The target was the fatty acid-binding protein Fh15-like from Ptychodera flava.

Target sequence: MAFVGKWNFDREENMKEFLVAAGAPASAASSIGRTRGSVEYSQAGNSCTIKTVSSEGTLERTFQFGKPFEMEIPGYGKKSMVVASNEGGKLVFRGSGADKITETREVQGDTMVVTLTKPGVDIAGKCFFSIETSRRRK

Starting antibody Fv, with VH and VL each numbered sequentially: VH: EVQLQQSGAELVKPGASVKLSCTSSGFTFDNYYMQWVKQRPEEGLEWIGRILYGINYIKYDPKFQGKATITVDTSSNTAYLQLNSLTSEDTALYYCTRLEFKFGSEYDYWGQGTLVTVSA VL: DIQMTQSPASLSASVGETVTITCRASGNEDSAVSWFQQKQGKSPQLLVYSTDDLADGVPSRFSGSGSGTQYSLKINSLQPEDFGTYYCQHFWNSPFTFGGGTKLEIK

In silico complex, binder last:
């Protein structure tokens, strides 16, 4: 899957603005920069593992497509139940229950774009990552 | 205990402007939108626009561009709707409404409405 | 900009009946709808948000559904307090346009 490998933070657009517009406390929204680091994807069958390394330390989560799991949206200030799916080559995390925040990840060449959206919010938050040049080395 | 209190009814002449107010009290959540909705007699609801509290992020329905201006005074928790160049078409009940995205849920609060009557 | 076509414009029903009100969104596939109730002489109140989530305090006899361009509010086992006017609202991006309303009257 195109996401497998290691990705380094490049930049963001409107991420703090999205979180505030979506109802995050301002203090939680202003902490988003602490997720600036690397993200590594690995997959085994129907299970995917995402490892995030930042100044806050290392966070690793494993999920199965189609099966609900808890996910923390960075800077939102709470955990949400989500279901992950592969939709036309995009990795989509849809919030179940009242949150309704959707996170979409898409690979565009050497860039991974993460987009956050919510019904009734006119701002989309975006985060851009670059593939680490050594991902094919073992 | 929570409430949105709107300013009193207005009787105004065509061509004038009017500024309506909506004051919030009793709320504890800080991230919210203040919105304005028009309702003419015997007609439905029309969304005018909204402002995200605390930042200058304002959206209007295109039909109200130039007609309406939404502002807030954060020190008094008051939102305003200014209507310009009034005509008989502007005679309506105007609601302020507060939208909060809170704890993953939506909360919606409405003022009592302000009647604006445009009469020669 | 999205227009919401709401039907029917008026509806007569008896207490205990089940009714359905519909809204059709113009021209796109990414939409979410809110539903409001307005009793005569009162401000509107939110019933349903994000198409199918009940607002706090709303009885479970109300339900919302839909996707794409077609959305519905269903009221099971009508009660005397359910009579009034109902509005759908486009609730994906601005402008957050309302439907024309449905007046629900007692038969």
């Amino acid at each position: 899957m195109a996401f497998v490998g290691k990705w380094n933070f490049d930049r963001e657009e409107n991420m703090k603005e999205f979180l505030v517009a979506a109802g995050a406390p301002a203090s939680a929204a202003s902490s988003i920069g602490r997720t600036r680091g690397s993200v590594e994807y690995s997959q085994a069958g129907n299970s995917c593992t995402i490892k995030t390394v930042s100044s806050e330390g290392t966070l690793e989560r494993t999920f199965q497509f189609g099966k609900p799991f808890e996910m923390e949206i960075p800077g939102y200030g709470k955990k949400s139940m989500v279901v992950a799916s592969n939709e036309g080559g995009k990795l989509v995390f849809r919030g179940s229950g009242a949150d309704k925040i959707t996170e979409t990840r898409e690979v565009q060449g050497d860039t991974m774009v993460v987009t956050l959206t919510k019904p009734g919010v006119d701002i989309a938050g975006k985060c851009f990552f670059s593939i680490e040049t050594s991902r094919r080395r073992k | 205990e929570v409430q949105l209190q709107q300013s009193g009814a207005e009787l105004v002449k065509p061509g004038a402007s009017v500024k309506l107010s909506c004051t919030s009290s009793g709320f504890t959540f800080d991230n919210y939108y203040m919105q304005w909705v028009k309702q003419r007699p015997e007609e439905g609801l029309e969304w005018i626009g909204r402002i995200l509290y605390g930042i200058n992020y304002i959206k209007y329905d295109p039909k109200f561009q130039g007609k309406a201006t939404i502002t807030v005074d954060t020190s008094s928790n008051t939102a305003y709707l200014q209507l310009n160049s009034l005509t008989s078409e502007d005679t309506a009940l105007y609601y302020c409404t507060r939208l909060e995205f809170k704890f993953g849920s939506e909360y919606d609060y409405w003022g009592q409405g302000t009647l604006v009557t445009v009469s020669a | 900009d999205i227009q919401m076509t709401q039907s029917p414009a008026s509806l007569s029903a008896s207490v205990g009946e089940t009714v359905t009100i519909t809204c059709r969104a113009s021209g796109n596939e990414d939409s979410a709808v809110s539903w409001f109730q307005q009793k005569q002489g009162k401000s509107p109140q939110l019933l349903v948000y994000s198409t199918d989530d009940l607002a706090d305090g709303v009885p479970s006899r109300f339900s919302g559904s839909g996707s794409g361009t077609q959305y519905s509010l269903k009221i099971n086992s009508l009660q005397p307090e359910d009579f009034g006017t109902y509005y759908c609202q486009h609730f994906w991006n601005s402008p957050f346009t309302f439907g024309g309303g449905t007046k629900l009257e007692i038969k």

All structures and binding effects described here are computational predictions; none was measured in a laboratory.

Edited by VH Gly104Glu, the starting design was predicted to bind less strongly. The glycine had only grazed target Tyr76, Lys78, Ala98 and Asp99, whereas the glutamate formed a salt bridge with Lys78. Bringing a negative charge near Asp99 may have cost more than the bridge returned. The starting design remained the parent, the best so far.

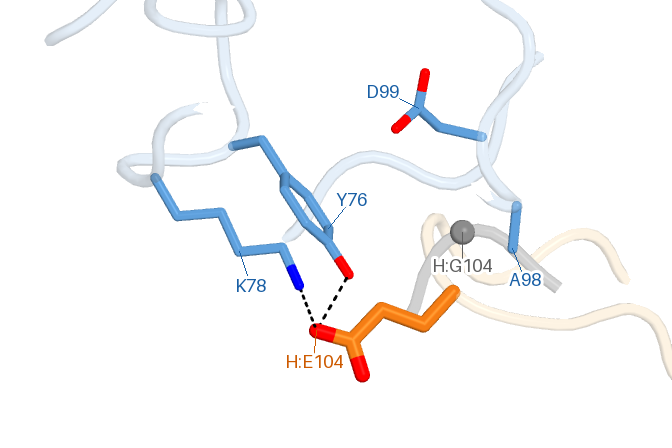
VH Gly104Glu beside target Tyr76, Lys78, Ala98 and Asp99, with the old residue gray, the new one orange and the target blue. In every panel, a dashed line is a polar contact in that particular model; only those that persist from model to model count as bonds in the text.

With VH Phe29Asn/Phe101Thr, predicted binding was far poorer. VH Phe29 had only brushed target Gly23, but Phe101 had rested against target Ala22, Lys118, Gly120 and Val121. The variant could not be placed reliably and was dropped. Losing the large nonpolar ring at 101 seemed the likelier cause, though neither edit was tested alone.

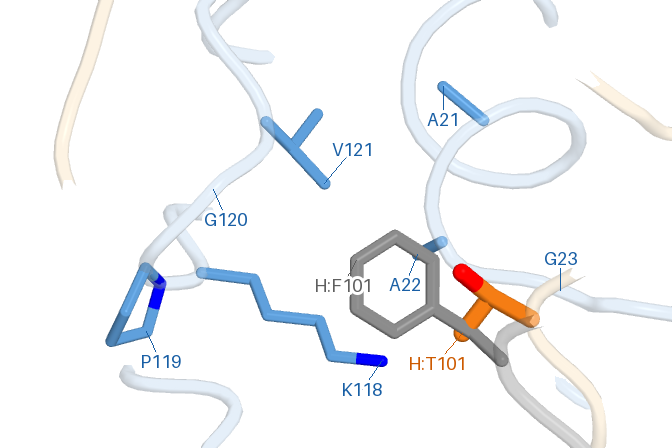
VH Phe101Thr with target Ala21 to Gly23 and Lys118 to Val121.

VH Tyr33Gly read as a large loss for predicted binding. The tyrosine had lain against target Ala21 and hydrogen-bonded to its backbone. Glycine offers neither a ring nor a hydroxyl, which probably explained why no dependable complex emerged. Tyr33 stayed.

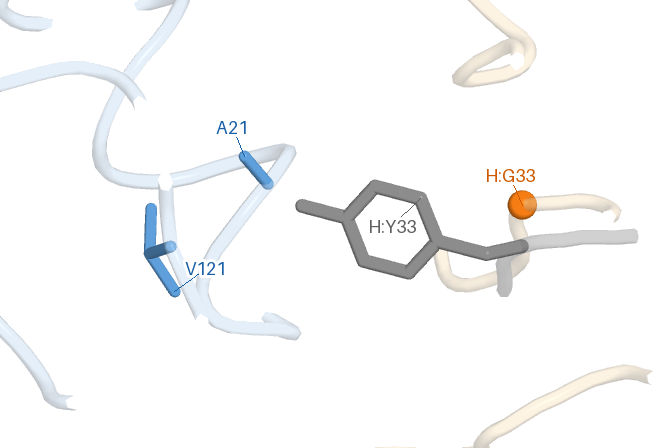
VH Tyr33Gly with target Ala21 and Val121.

Set against the parent, VH Gly104Leu was about equivalent in modelled affinity. Where glycine had hardly made contact, leucine nestled against target Ile73, Ala98 and Asp99. There was evidently room here, suggesting that glutamate had suffered from its charge more than its size. The added packing brought no clear benefit, so glycine stayed.

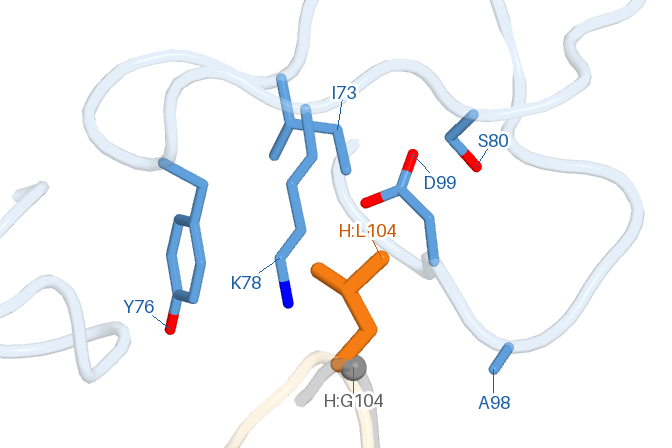
VH Gly104Leu among target Ile73, Tyr76, Lys78, Ala98 and Asp99.

As for VH Phe103Pro/VL Trp92Tyr, this variant was predicted to bind more tightly, and it became the parent. VH Phe103 had made a backbone hydrogen bond to target Lys78; proline instead packed against Tyr76 and Lys78. VL Tyr92 preserved tryptophan's contact with target Pro119 and its backbone bond to Gly120. VH Gly104 gained a backbone hydrogen bond to target Asp99, while VL Ser50 lost its packing with target Lys100. Proline may have steadied the loop in a useful shape, but the credit belonged to the pair.

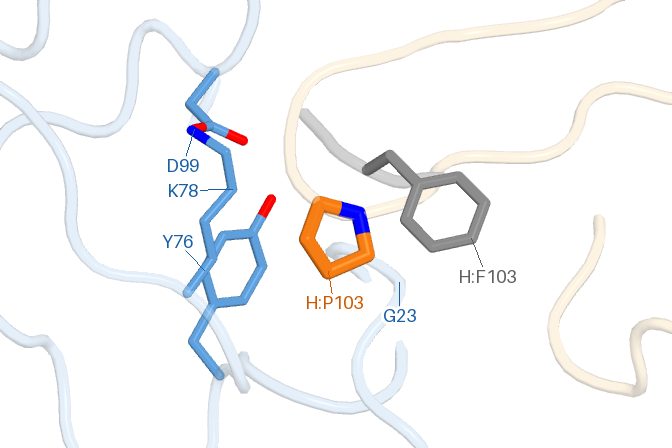
VH Phe103Pro with target Gly23, Tyr76, Lys78 and Asp99.

Relative to this parent, VH Phe101Met/VL Asn93Gly seemed to leave modelled complex formation unaffected, and it was not kept. Methionine held on to target Gly120 and Val121 but gave up the ring's contacts with Ala22 and Lys118. VL position 93 only skimmed target Asp122 either way. A flexible hydrophobic side chain apparently sufficed at VH 101.

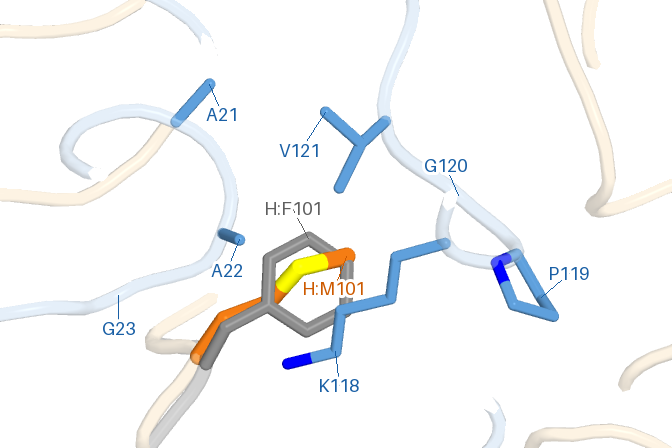
VH Phe101Met with target Ala21 to Gly23 and Lys118 to Val121.

Edited by VH Tyr53Ile, the binder was expected to bind about as strongly as before. Neither side chain touched the target consistently, and the loss of a hydrogen bond from VH Asn31 to the backbone of target Ala24 carried no evident cost. The parent stood.

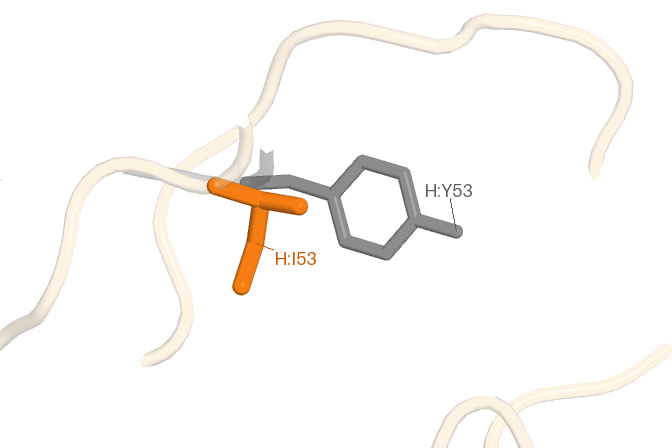
VH Tyr53Ile, with no target residue close enough to draw.

When VH Arg50Gly/VL Tyr92Val was made, computed binding was far poorer. VH Arg50 had formed a salt bridge with target Asp122 and a hydrogen bond to the Gly120 backbone. VL Tyr92 had engaged the same target loop at Pro119 and Gly120. No credible pose remained, perhaps because both chains lost their grip on that loop at once. Both edits were discarded.

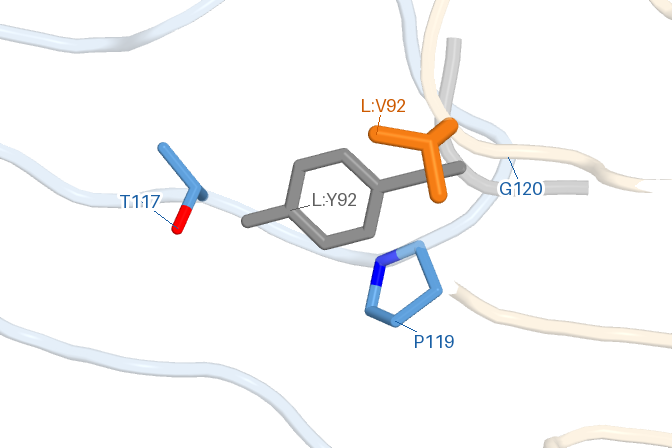
VL Tyr92Val, laid onto the parent's pose, with target Thr117, Pro119 and Gly120.

VL Asp53Gln came out as a gain for predicted binding and was carried forward. Glutamine kept aspartate's packing against target Ala98 but gave up its salt bridge with Lys100. Meanwhile VL Ser50 gained hydrogen bonds to target Lys100 and the Ala98 backbone. With VL Asp52 available to pair with the lysine, a second acid may have been dispensable, and a neutral amide may have let the loop settle better.

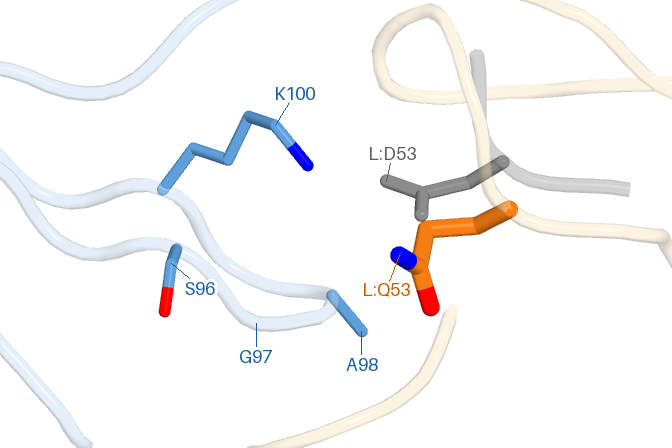
VL Asp53Gln with target Ser96, Gly97, Ala98 and Lys100.

Against the new parent, VH Phe29Ser/Tyr53Ile was stronger in modelled affinity, and both edits were kept. Neither position touched the target steadily, before or after. VH Pro103 gained packing against target Pro25, while VH Tyr57 lost its contact with target Asp122, and VH Phe101 and VL Phe91 each lost an interaction with target Gly120. These changes did not explain the gain. Tyr53Ile alone had been neutral on an earlier parent, hinting at an indirect effect of Ser29 or of the combination.

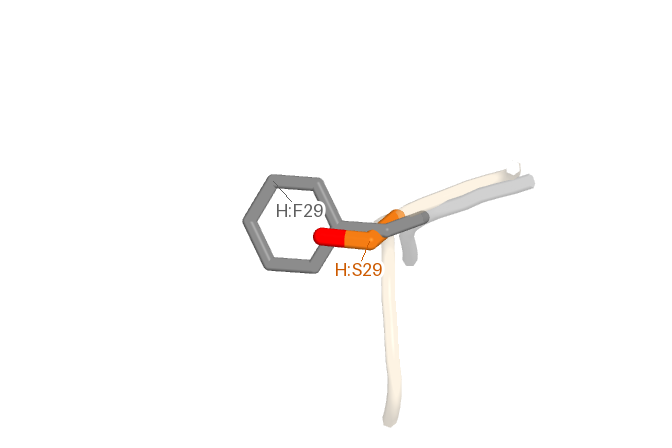
VH Phe29Ser, with no target residue within drawing range.

For VH Lys59Phe/VL Asn93Asp, the prediction was much looser binding. VH Lys59 had lain against target Asp122, and VL Asn93 had grazed target Val121 and Asp122. The variant found no trustworthy pose and was rejected. Removing a positive charge and adding a negative one beside Asp122 plausibly made the site repulsive, although the two effects were not separated.

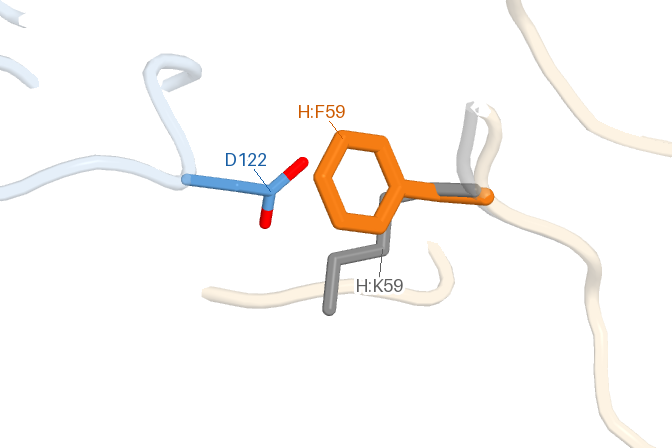
VH Lys59Phe, laid onto the parent's pose, beside target Asp122.

Relative to the parent, VH Phe101Leu/VL Asp30Glu appeared to leave predicted binding about the same, and it was set aside. Leucine retained target Ala22 but lost Lys118 and Val121, and the longer glutamate failed to keep aspartate's salt bridge with target Arg94. Gains elsewhere, including a restored backbone bond between VL Phe91 and target Gly120, may have offset these and other losses.

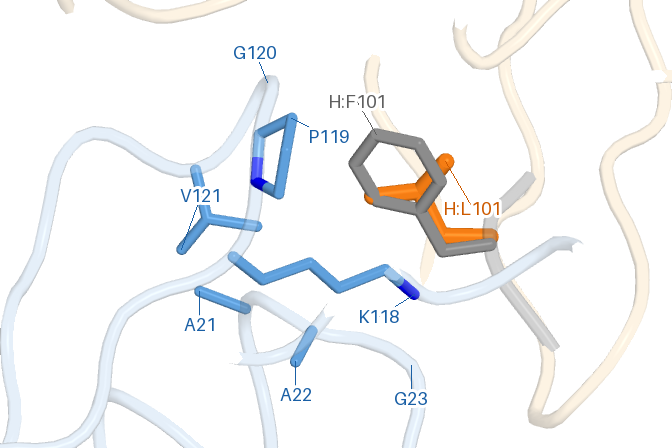
VH Phe101Leu with target Ala21 to Gly23 and Lys118 to Val121.

Edited by VH Tyr33Met/Leu52Ala, the binder was predicted to bind far less strongly. VH Tyr33 had hydrogen-bonded to the backbone of target Ala21, and VH Leu52 had packed against that same residue. The pose shifted, leaving methionine against target Pro68 and alanine without a lasting contact. Both holds on Ala21 were gone, which probably unseated the binder, and the variant was dropped.

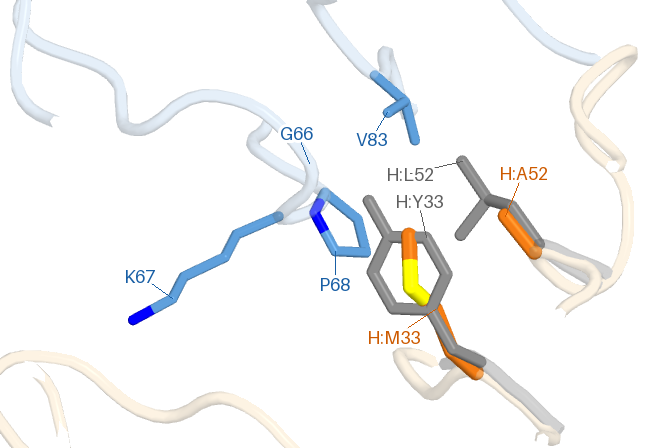
VH Tyr33Met/Leu52Ala, with the old binder laid onto the new pose, near target Gly66, Lys67, Pro68 and Val83.

With VH Ile55Lys, binding was likely to be poorer, so the parent stayed. Isoleucine had packed against target Glu17, but lysine made no steady contact despite its complementary charge. Other contacts rearranged, with VL Tyr92 and Ser94 losing backbone hydrogen bonds to target Gly120 and Asp122, respectively. Compact packing seemed to suit this spot better than a long, mobile cation.

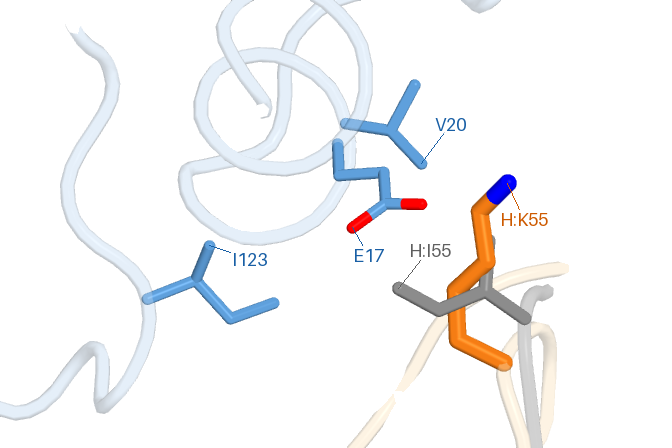
VH Ile55Lys with target Glu17, Val20 and Ile123.

The best design overall carried VH Phe29Ser/Tyr53Ile/Phe103Pro and VL Asp53Gln/Trp92Tyr. It was predicted to bind far better than the starting design, with a confidently modelled interface.

Final sequence: VH: EVQLQQSGAELVKPGASVKLSCTSSGFTSDNYYMQWVKQRPEEGLEWIGRILIGINYIKYDPKFQGKATITVDTSSNTAYLQLNSLTSEDTALYYCTRLEFKPGSEYDYWGQGTLVTVSA VL: DIQMTQSPASLSASVGETVTITCRASGNEDSAVSWFQQKQGKSPQLLVYSTDQLADGVPSRFSGSGSGTQYSLKINSLQPEDFGTYYCQHFYNSPFTFGGGTKLEIK

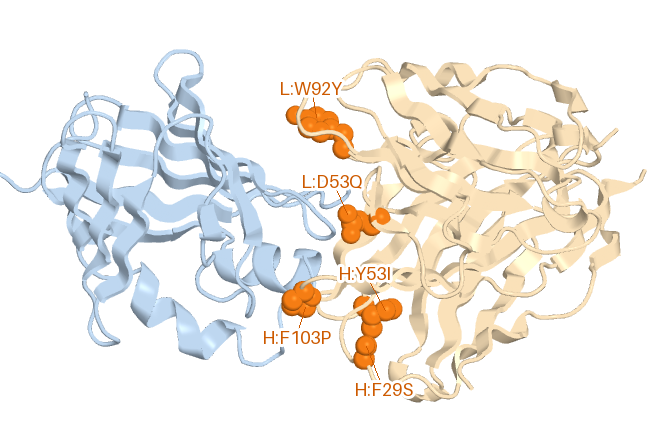
The final complex, with the target pale blue, the binder pale orange and the changed side chains as orange spheres.

Taken together, the predictions favored a binder that held two target features. At the helix bearing Ala21 and Ala22, they favored a hydrogen-bonding tyrosine at VH 33 and hydrophobic side chains at VH 52, 55 and 101, where phenylalanine, methionine and leucine were all tolerated. At the loop from Lys118 to Ile123, they favored VH Arg50 and Lys59 beside target Asp122, with VL Ser94 hydrogen-bonding to it and aromatics at VL 91, 92 and 96 along target Pro119 and Gly120. Around the edges, the preferred design placed VH Pro103 against target Tyr76 and Lys78, and neutral VL Gln53 against target Ala98.

The predictions argued against glutamate at VH 104, lysine at VH 55, removing the side chains that held target Ala21, and making the surroundings of target Asp122 more negative. An opposite charge nearby was not enough to justify a charged residue: one variant gained a salt bridge and fared worse, while another gave one up and improved.